# Changing a minibinder along the strands of an attacin domain

The target is an attacin C-terminal domain-containing protein from Triatominae: MERSADLDEDAYFQETLRTKRSPQGAFSLSASNDAGVNSLHTDVTGTLLKTDRATLDGNAYYQRNFNADPKYQTGVGLNLNHDSGFTGRLNYDKMPGSSRLGAGAGYNIFESRDGKSSLNAEAFYNRNFGGFGPRSDYGGFLTYRRNF

The starting binder has 74 residues: SIQLIIQLAPIFAGGKFRPYLIFILNIEKEDKNGKLHKKRVTVIVEIFPDDTPDDIRQKVRPALQIIADAIKNN

The two are predicted to dock like this:
Amino acid sequence: MERSADLDEDAYFQETLRTKRSPQGAFSLSASNDAGVNSLHTDVTGTLLKTDRATLDGNAYYQRNFNADPKYQTGVGLNLNHDSGFTGRLNYDKMPGSSRLGAGAGYNIFESRDGKSSLNAEAFYNRNFGGFGPRSDYGGFLTYRRNF
Amino acid sequence: SIQLIIQLAPIFAGGKFRPYLIFILNIEKEDKNGKLHKKRVTVIVEIFPDDTPDDIRQKVRPALQIIADAIKNN
């Protein structure tokens, strides 16, 4: 089970600083406690390229866990969304003694007229370095999202 | 706001096939001071190619109950 801590309500606390979004990006910083693990998470996202038909976004994050492993995790990523429905991603993630390079290609099968539901299919490949897990993993995701 | 994500994830790793059904609930609410509070609940259910529809229902029902309880108790 994965959770971010809430600032002052549930068993988890989180304080998030959200800057007003510029046309090119957003920044956030949060602290959390999840099952006794205190964490500090920061990330930045931004649009690197926008054309009439496609958007390429970038992101970077850093997370530090104070009393659990991994002590830190950091990464960068790119996400392409094309008006045809094609999606693409590249990501690189690093933690002590290991890293992961991932790529995915997918398609937005539908999006509802109100914009609240979507279905995406993706094929992905990850190459893992330095860790104790498998050298590579691959597969697919069929993902339904609903916002309420 | 509330977002529900349902993923069917056939994954091959370490020479093994691991088909997962993943439920992710994201809850985001704004307190009276304008600060955002985020909560995420993830439930992972492993399904197998030889599961019957009833087997899948028995695995999925408790997962959906956890999600429903999290929404109710938010």

The binder's first strand lies alongside target residues Tyr138 to Phe148, joined by backbone hydrogen bonds from binder positions 2, 4, 6, 8, 10 and 12. Its third strand adds a salt bridge from Lys35 to target Glu15. All structures and binding outcomes here are computed estimates, untested by experiment.

Every change is made in the binder and judged against the working design, the best so far.

## L4M, L8V and P10V

Is this design a predicted downgrade?

Result: No, essentially a lateral move. The pose shifts, but the three first-strand positions keep their backbone bonds to target Arg146, Leu142 and Gly140. Val10 loses proline's packing against Gly140.

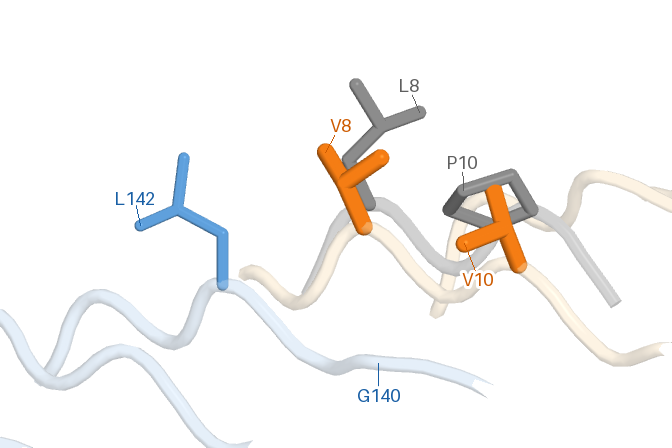
P10V and L8V near target Gly140 and Leu142, with old side chains gray, new ones orange and target residues blue. Dashes in these pictures mark polar contacts in a single prediction; only those that persist from model to model count as bonds in the text.

## I11V, H37R and K38N

Do these changes sacrifice predicted binding strength?

Result: No, it is preserved. The smaller Val11 still rests against target Phe124. On the third strand, positions 37 and 38 have little contact to lose, having only grazed target Gln14.

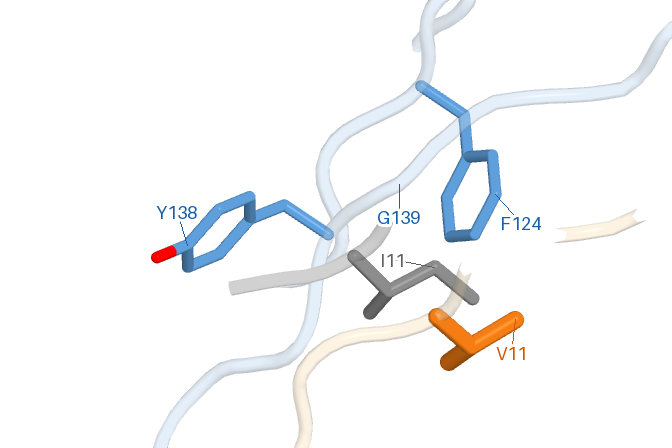
I11V beside target Phe124, Tyr138 and Gly139.

## I5S, I11F, K29R and L36F

True or false: the model favors this set.

Result: False; predicted binding weakens. Ser5 trades packing on target Arg145 for a hydrogen bond, and Phe36 settles against target Arg18. Phe11 reaches beyond target Phe124 to Asp137, possibly a poor neighbor for a nonpolar ring.

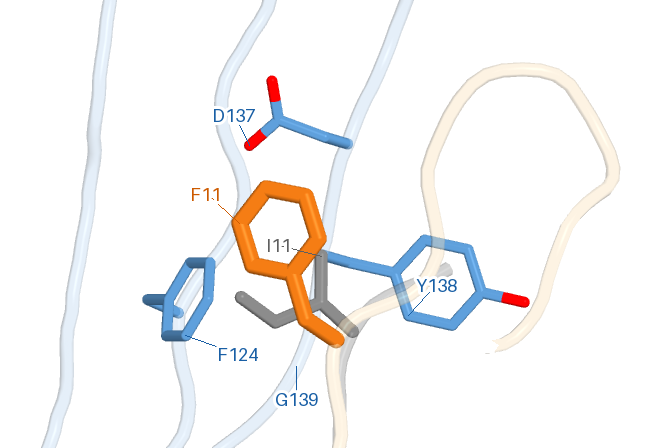
I11F with target Phe124 and Asp137.

## S1D, I6P, I44T and D69E

Good or bad for predicted binding?

Result: Very bad, with no reliable pose. Ile6 pairs through its backbone with target Tyr144. Proline lacks an amide hydrogen and bends strands, making I6P the likeliest culprit, though it is not tested alone.

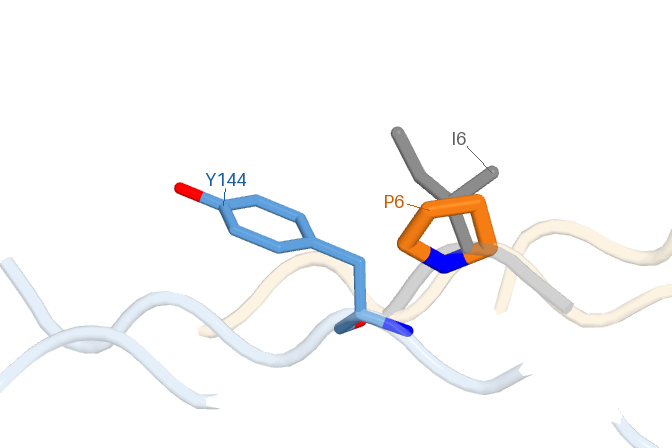
I6P overlaid on the earlier pose, beside target Tyr144.

## S1I, I5V, I6M and G14E

Would these be expected to raise or lower binding?

Result: Lower it sharply. The model cannot place the binder with confidence. Ile5 had packed on target Arg145 and Ile6 paired with target Tyr144, but their replacements are mild. Loop residue Gly14 may supply needed flexibility; the contacts cannot settle it.

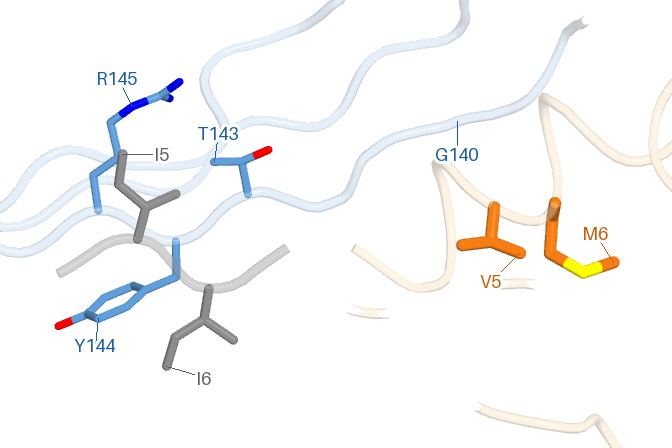
I5V and I6M overlaid on the earlier pose, near target Tyr144 and Arg145.

## I5P, Q7V and G14D

Should we expect a downgrade?

Result: Yes, a large predicted one, with no dependable pose. Proline enters the pairing strand, Val7 cannot make glutamine's side-chain hydrogen bond to target Thr143, and the loop glycine goes. Any could contribute.

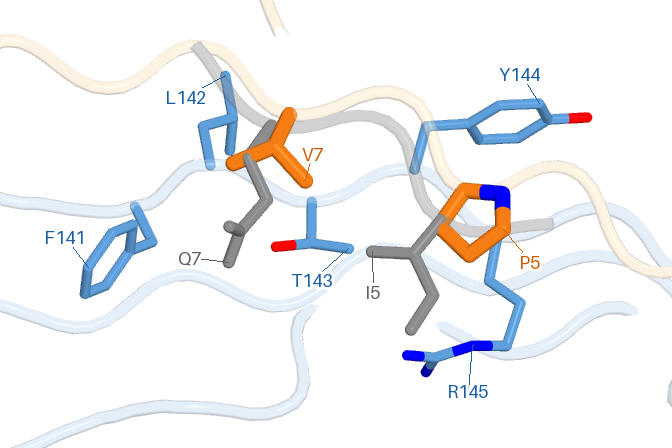
Q7V and I5P along target Phe141 to Arg145.

## I2E, L4P, P10G and I11L

Does this combination cost predicted binding strength?

Result: Yes, a great deal, and the pose is uncertain. Pro4 probably disrupts pairing with target Arg146, while flexible Gly10 may loosen the strand opposite target Gly140.

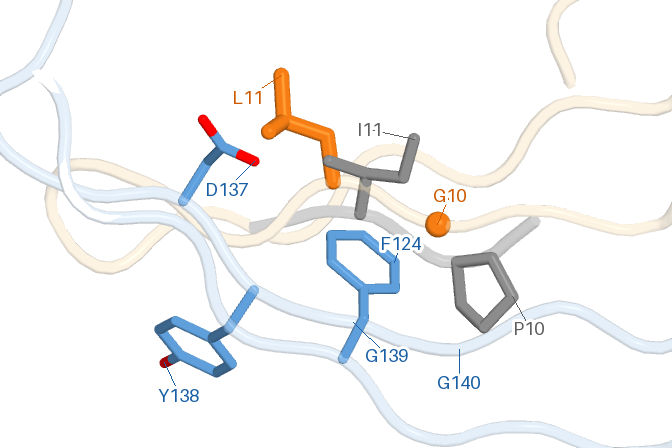
I11L and P10G overlaid on the earlier pose, near target Phe124 and Gly140.

## I11L, E28R, K29L and R40L

True or false: these changes should favor binding.

Result: False; the prediction is worse. Like phenylalanine, Leu11 touches target Asp137 as well as Phe124. Leu40 only brushes target Tyr12, and second-strand positions 28 and 29 stay off the interface, so the cause is unclear.

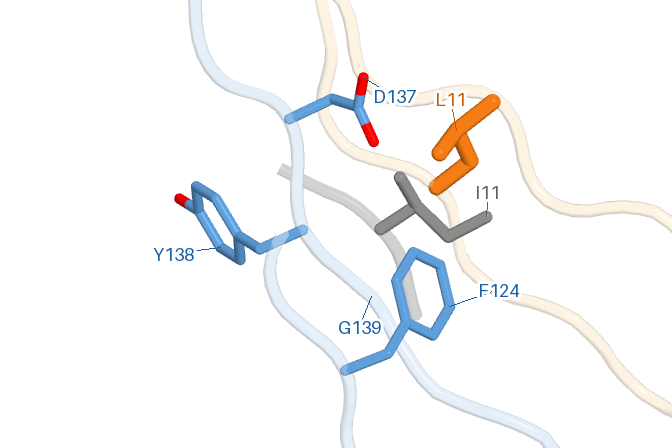
I11L with target Phe124 and Asp137.

## Q3I, L8M, A9F and L36R

Does the model find these good or bad for binding?

Result: Very bad, and it finds no convincing pose. Ile3 cannot replace glutamine's hydrogen bond to target Asn147, and a ring at position 9 may crowd target Phe141, where alanine fitted.

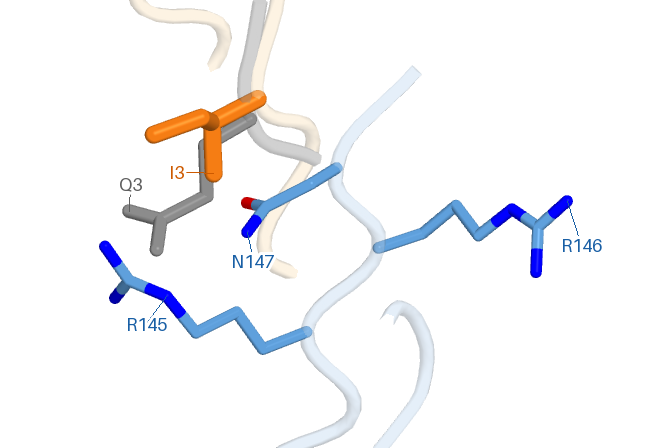
Q3I near target Arg145 and Asn147.

## I2L, P10F and A13S

Are these likely to raise or lower predicted binding?

Result: Raise it. Leu2 keeps the contacts with target Phe148, while Ser13 adds a hydrogen bond to target Asp137 that alanine's methyl cannot make. Phe10 keeps the backbone bond to target Gly140 in a shifted pose. Removing proline may help, though the earlier Val10 design gained nothing. All three changes enter the working design.

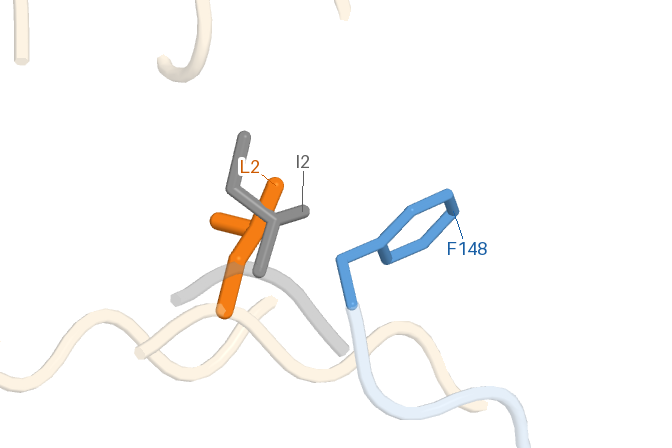
I2L beside target Phe148.

## V43I, I44T and N73A

Is this a downgrade in the model?

Result: No, a sideways step. Ile43 packs on target Leu7 as valine did, Thr44 only skims target Asp6 to Asp8, and Ala73 in the helix stays clear of the target.

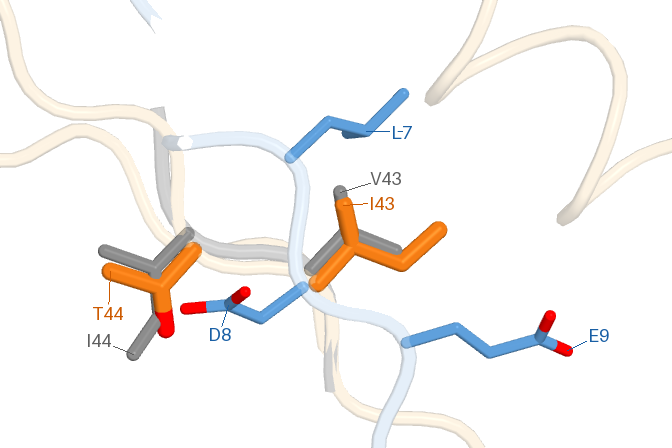
V43I and I44T near target Leu7, Asp8 and Glu9.

## F12Y, H37R, K38R and P62A

Is predicted binding strength sacrificed?

Result: No, it holds. Binder Tyr12 keeps the pairing and packing with target Tyr138. The pose shifts: Arg38 meets target Tyr12, and binder Thr42 pairs with target Glu15 and Leu17, but Ser13 loses its hydrogen bond. Gains and losses may cancel.

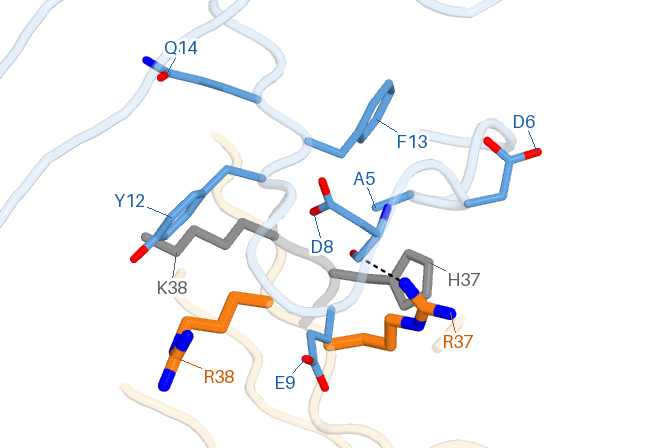
K38R and H37R near target Tyr12, Phe13 and Gln14.

## L2E, I6T, F12Y and K38Q

True or false: this set improves predicted binding.

Result: False; it is about unchanged. Glu2 and Thr6 keep their backbone bonds, though Thr6 stops packing on target Tyr144. Neutral Gln38 hydrogen-bonds to target Arg18, where lysine had put two positive charges together, and pairs with target Thr16. That apparently better chemistry brings no net gain.

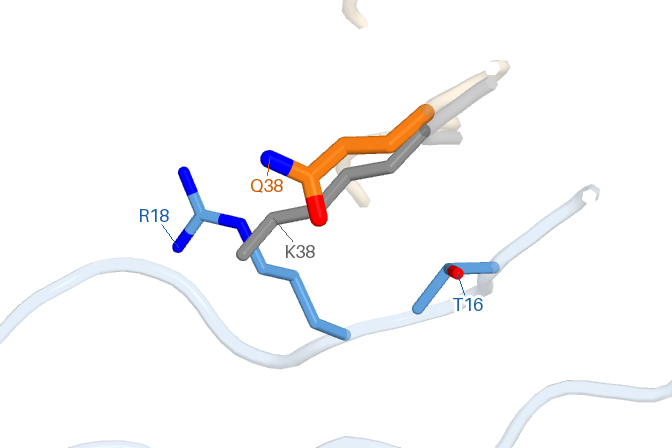
K38Q near target Thr16 and Arg18, with the old binder laid onto the new pose.

## L2Q, F12Y, I44T and E46R

Good or bad for modeled binding?

Result: Very good. Gln2 and Tyr12 retain the first-strand contacts. On the third strand, Thr44 now pairs with target Asp8, and Arg46, where glutamate made no lasting contact, pairs with and packs on target Asp6. Lys59 in the binder's helix gains a salt bridge to Asp6.

Swapping a negative charge for a positive one plausibly lets the strand lie against this acidic stretch. F12Y and I44T have each appeared in neutral designs, which points toward E46R without isolating it. All four changes carry forward into the working design.

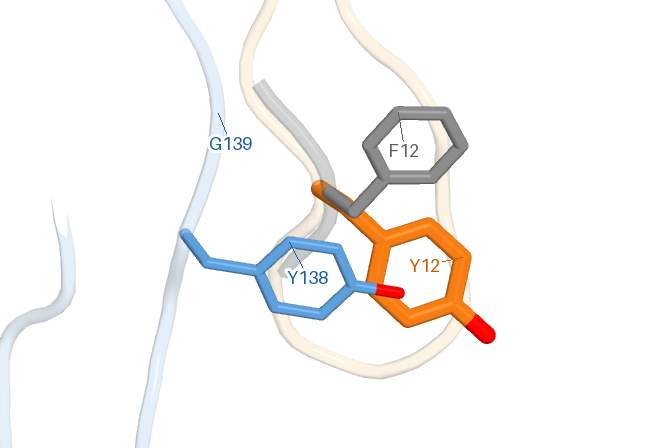
F12Y beside target Tyr138 and Gly139.

## Q3M, I5R and R40Y

Would we expect binding to rise or fall?

Result: The model has it falling steeply. Met3 loses the hydrogen bond to target Asn147, and Arg5 puts a positive charge beside target Arg145. Tyr40 still packs on target Tyr12 but loses the backbone bond, so both binder strands appear to suffer.

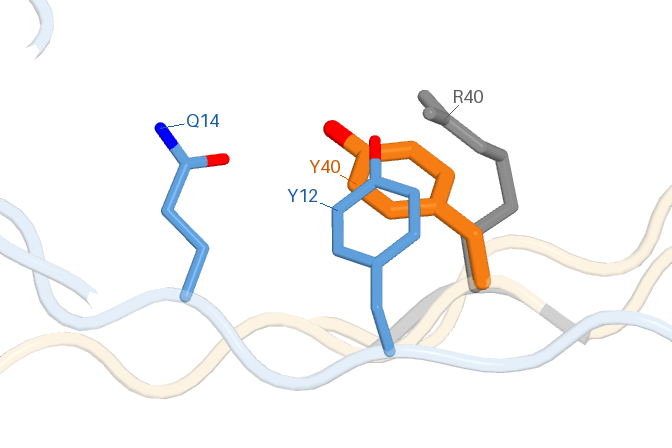
R40Y with target Tyr12 and Gln14.

## H37Q, V43L and T44S

Should this count as a predicted downgrade?

Result: Yes. Gln37 gives up histidine's packing on target Glu15. Ser44 still pairs with target Asp8, and Leu43 touches target Glu9 as well as Leu7. Losing two β-branched residues, which favor strands, may also matter.

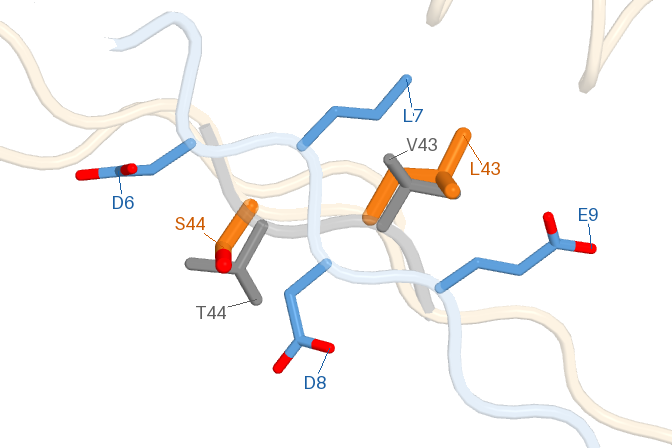
V43L and T44S along target Asp6 to Glu9.

## S1D, K38R and T44I

Do these give up predicted binding strength?

Result: Yes, heavily. Asp1 remains peripheral, but the pose shifts and the third strand loses backbone bonds to target Asp8, Tyr12, Gln14 and Thr16. Arg38 is left without a stable partner, and nonpolar Ile44 may suit the acidic stretch less well than threonine.

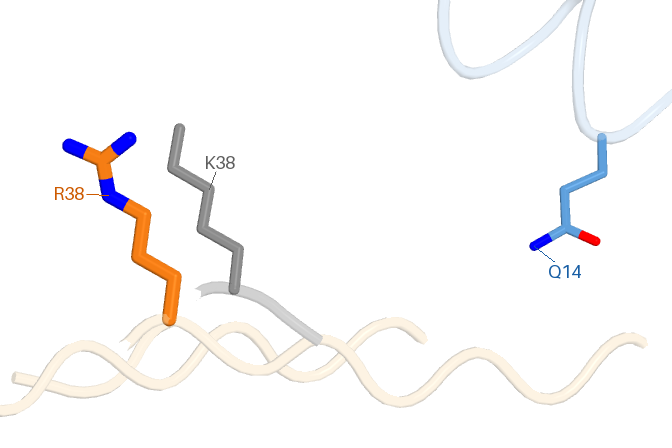
K38R near target Gln14.

## Q2I, H37R, K38R and T44I

True or false: the model prefers this design.

Result: False; expected binding drops. Ile2 holds target Phe148 as glutamine did, but the third strand loses the same backbone bonds as in the previous design, which shares K38R and T44I. Ile44 moves to target Gln14 and Leu17, and fresh packing on target Phe13 apparently fails to compensate.

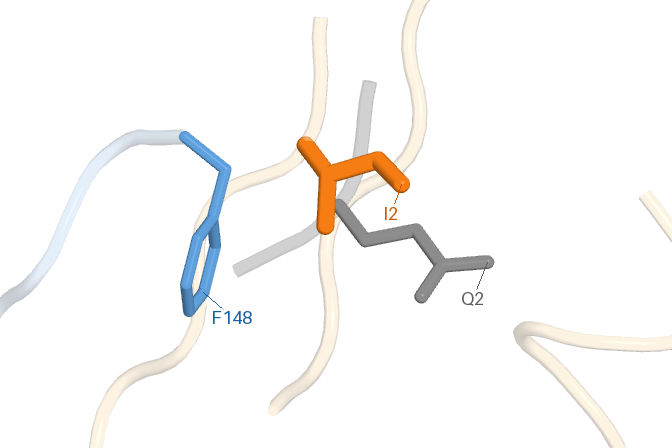
Q2I beside target Phe148.

## I11Q, K39V and A63R

Good or bad, according to the prediction?

Result: Very bad. Gln11 keeps target Phe124 and adds a hydrogen bond to target Asp137. However, short Val39 loses lysine's packing on target Phe13, and pairing with target Gln14 and Thr16 disappears as the pose shifts. Arg63 in the helix makes no stable contact.

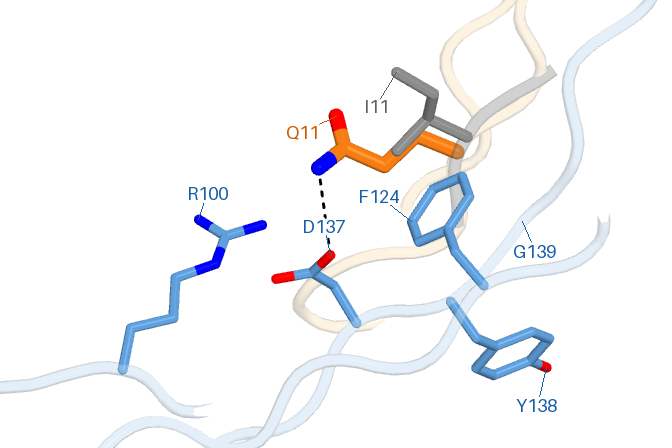
I11Q near target Phe124 and Asp137, with the old binder laid onto the new pose.

## The resulting binder

The best design comes from L2Q, F12Y, I44T and E46R, with P10F and A13S inherited. It has a confidently modeled interface and far better predicted binding than the start.

Its sequence is: SQQLIIQLAFIYSGGKFRPYLIFILNIEKEDKNGKLHKKRVTVTVRIFPDDTPDDIRQKVRPALQIIADAIKNN

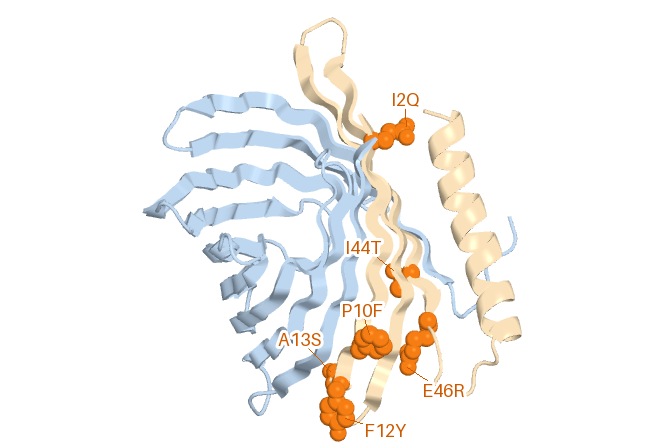
The final complex, with the target pale blue, the binder pale orange and side chains that differ from the start as orange spheres.

## What this target wants

The predictions favor two paired binder strands. The first bonds through even positions 2 to 12 with target Phe148 to Tyr138. These backbone bonds accept varied side chains, especially at position 2, while an aromatic residue at 12 packs on Tyr138. Between them, the favored design has hydrogen-bonding glutamines at 3 and 7, nonpolar Ile5 against target Arg145, small Ala9 against target Phe141, and isoleucine at 11 against target Phe124, where valine also seems acceptable.

The third strand pairs through even positions 36 to 46 with target Thr16 to Asp6. Here the predictions favor keeping His37, Lys38, Lys39 and Arg40, with β-branched Val43 and Thr44. Positive residues suit the acidic neighbors: Arg46 and Lys59 at target Asp6, and Lys35 at target Glu15.

The predictions disfavor designs with proline at binder positions 4 to 6, an acid replacing Gly14, a nonpolar residue at 3, bulk at 9 or positive charge facing target Arg145. Because changes always came in groups, these single-position lessons remain inferences. An extra side-chain contact does not appear to repay lost strand pairing.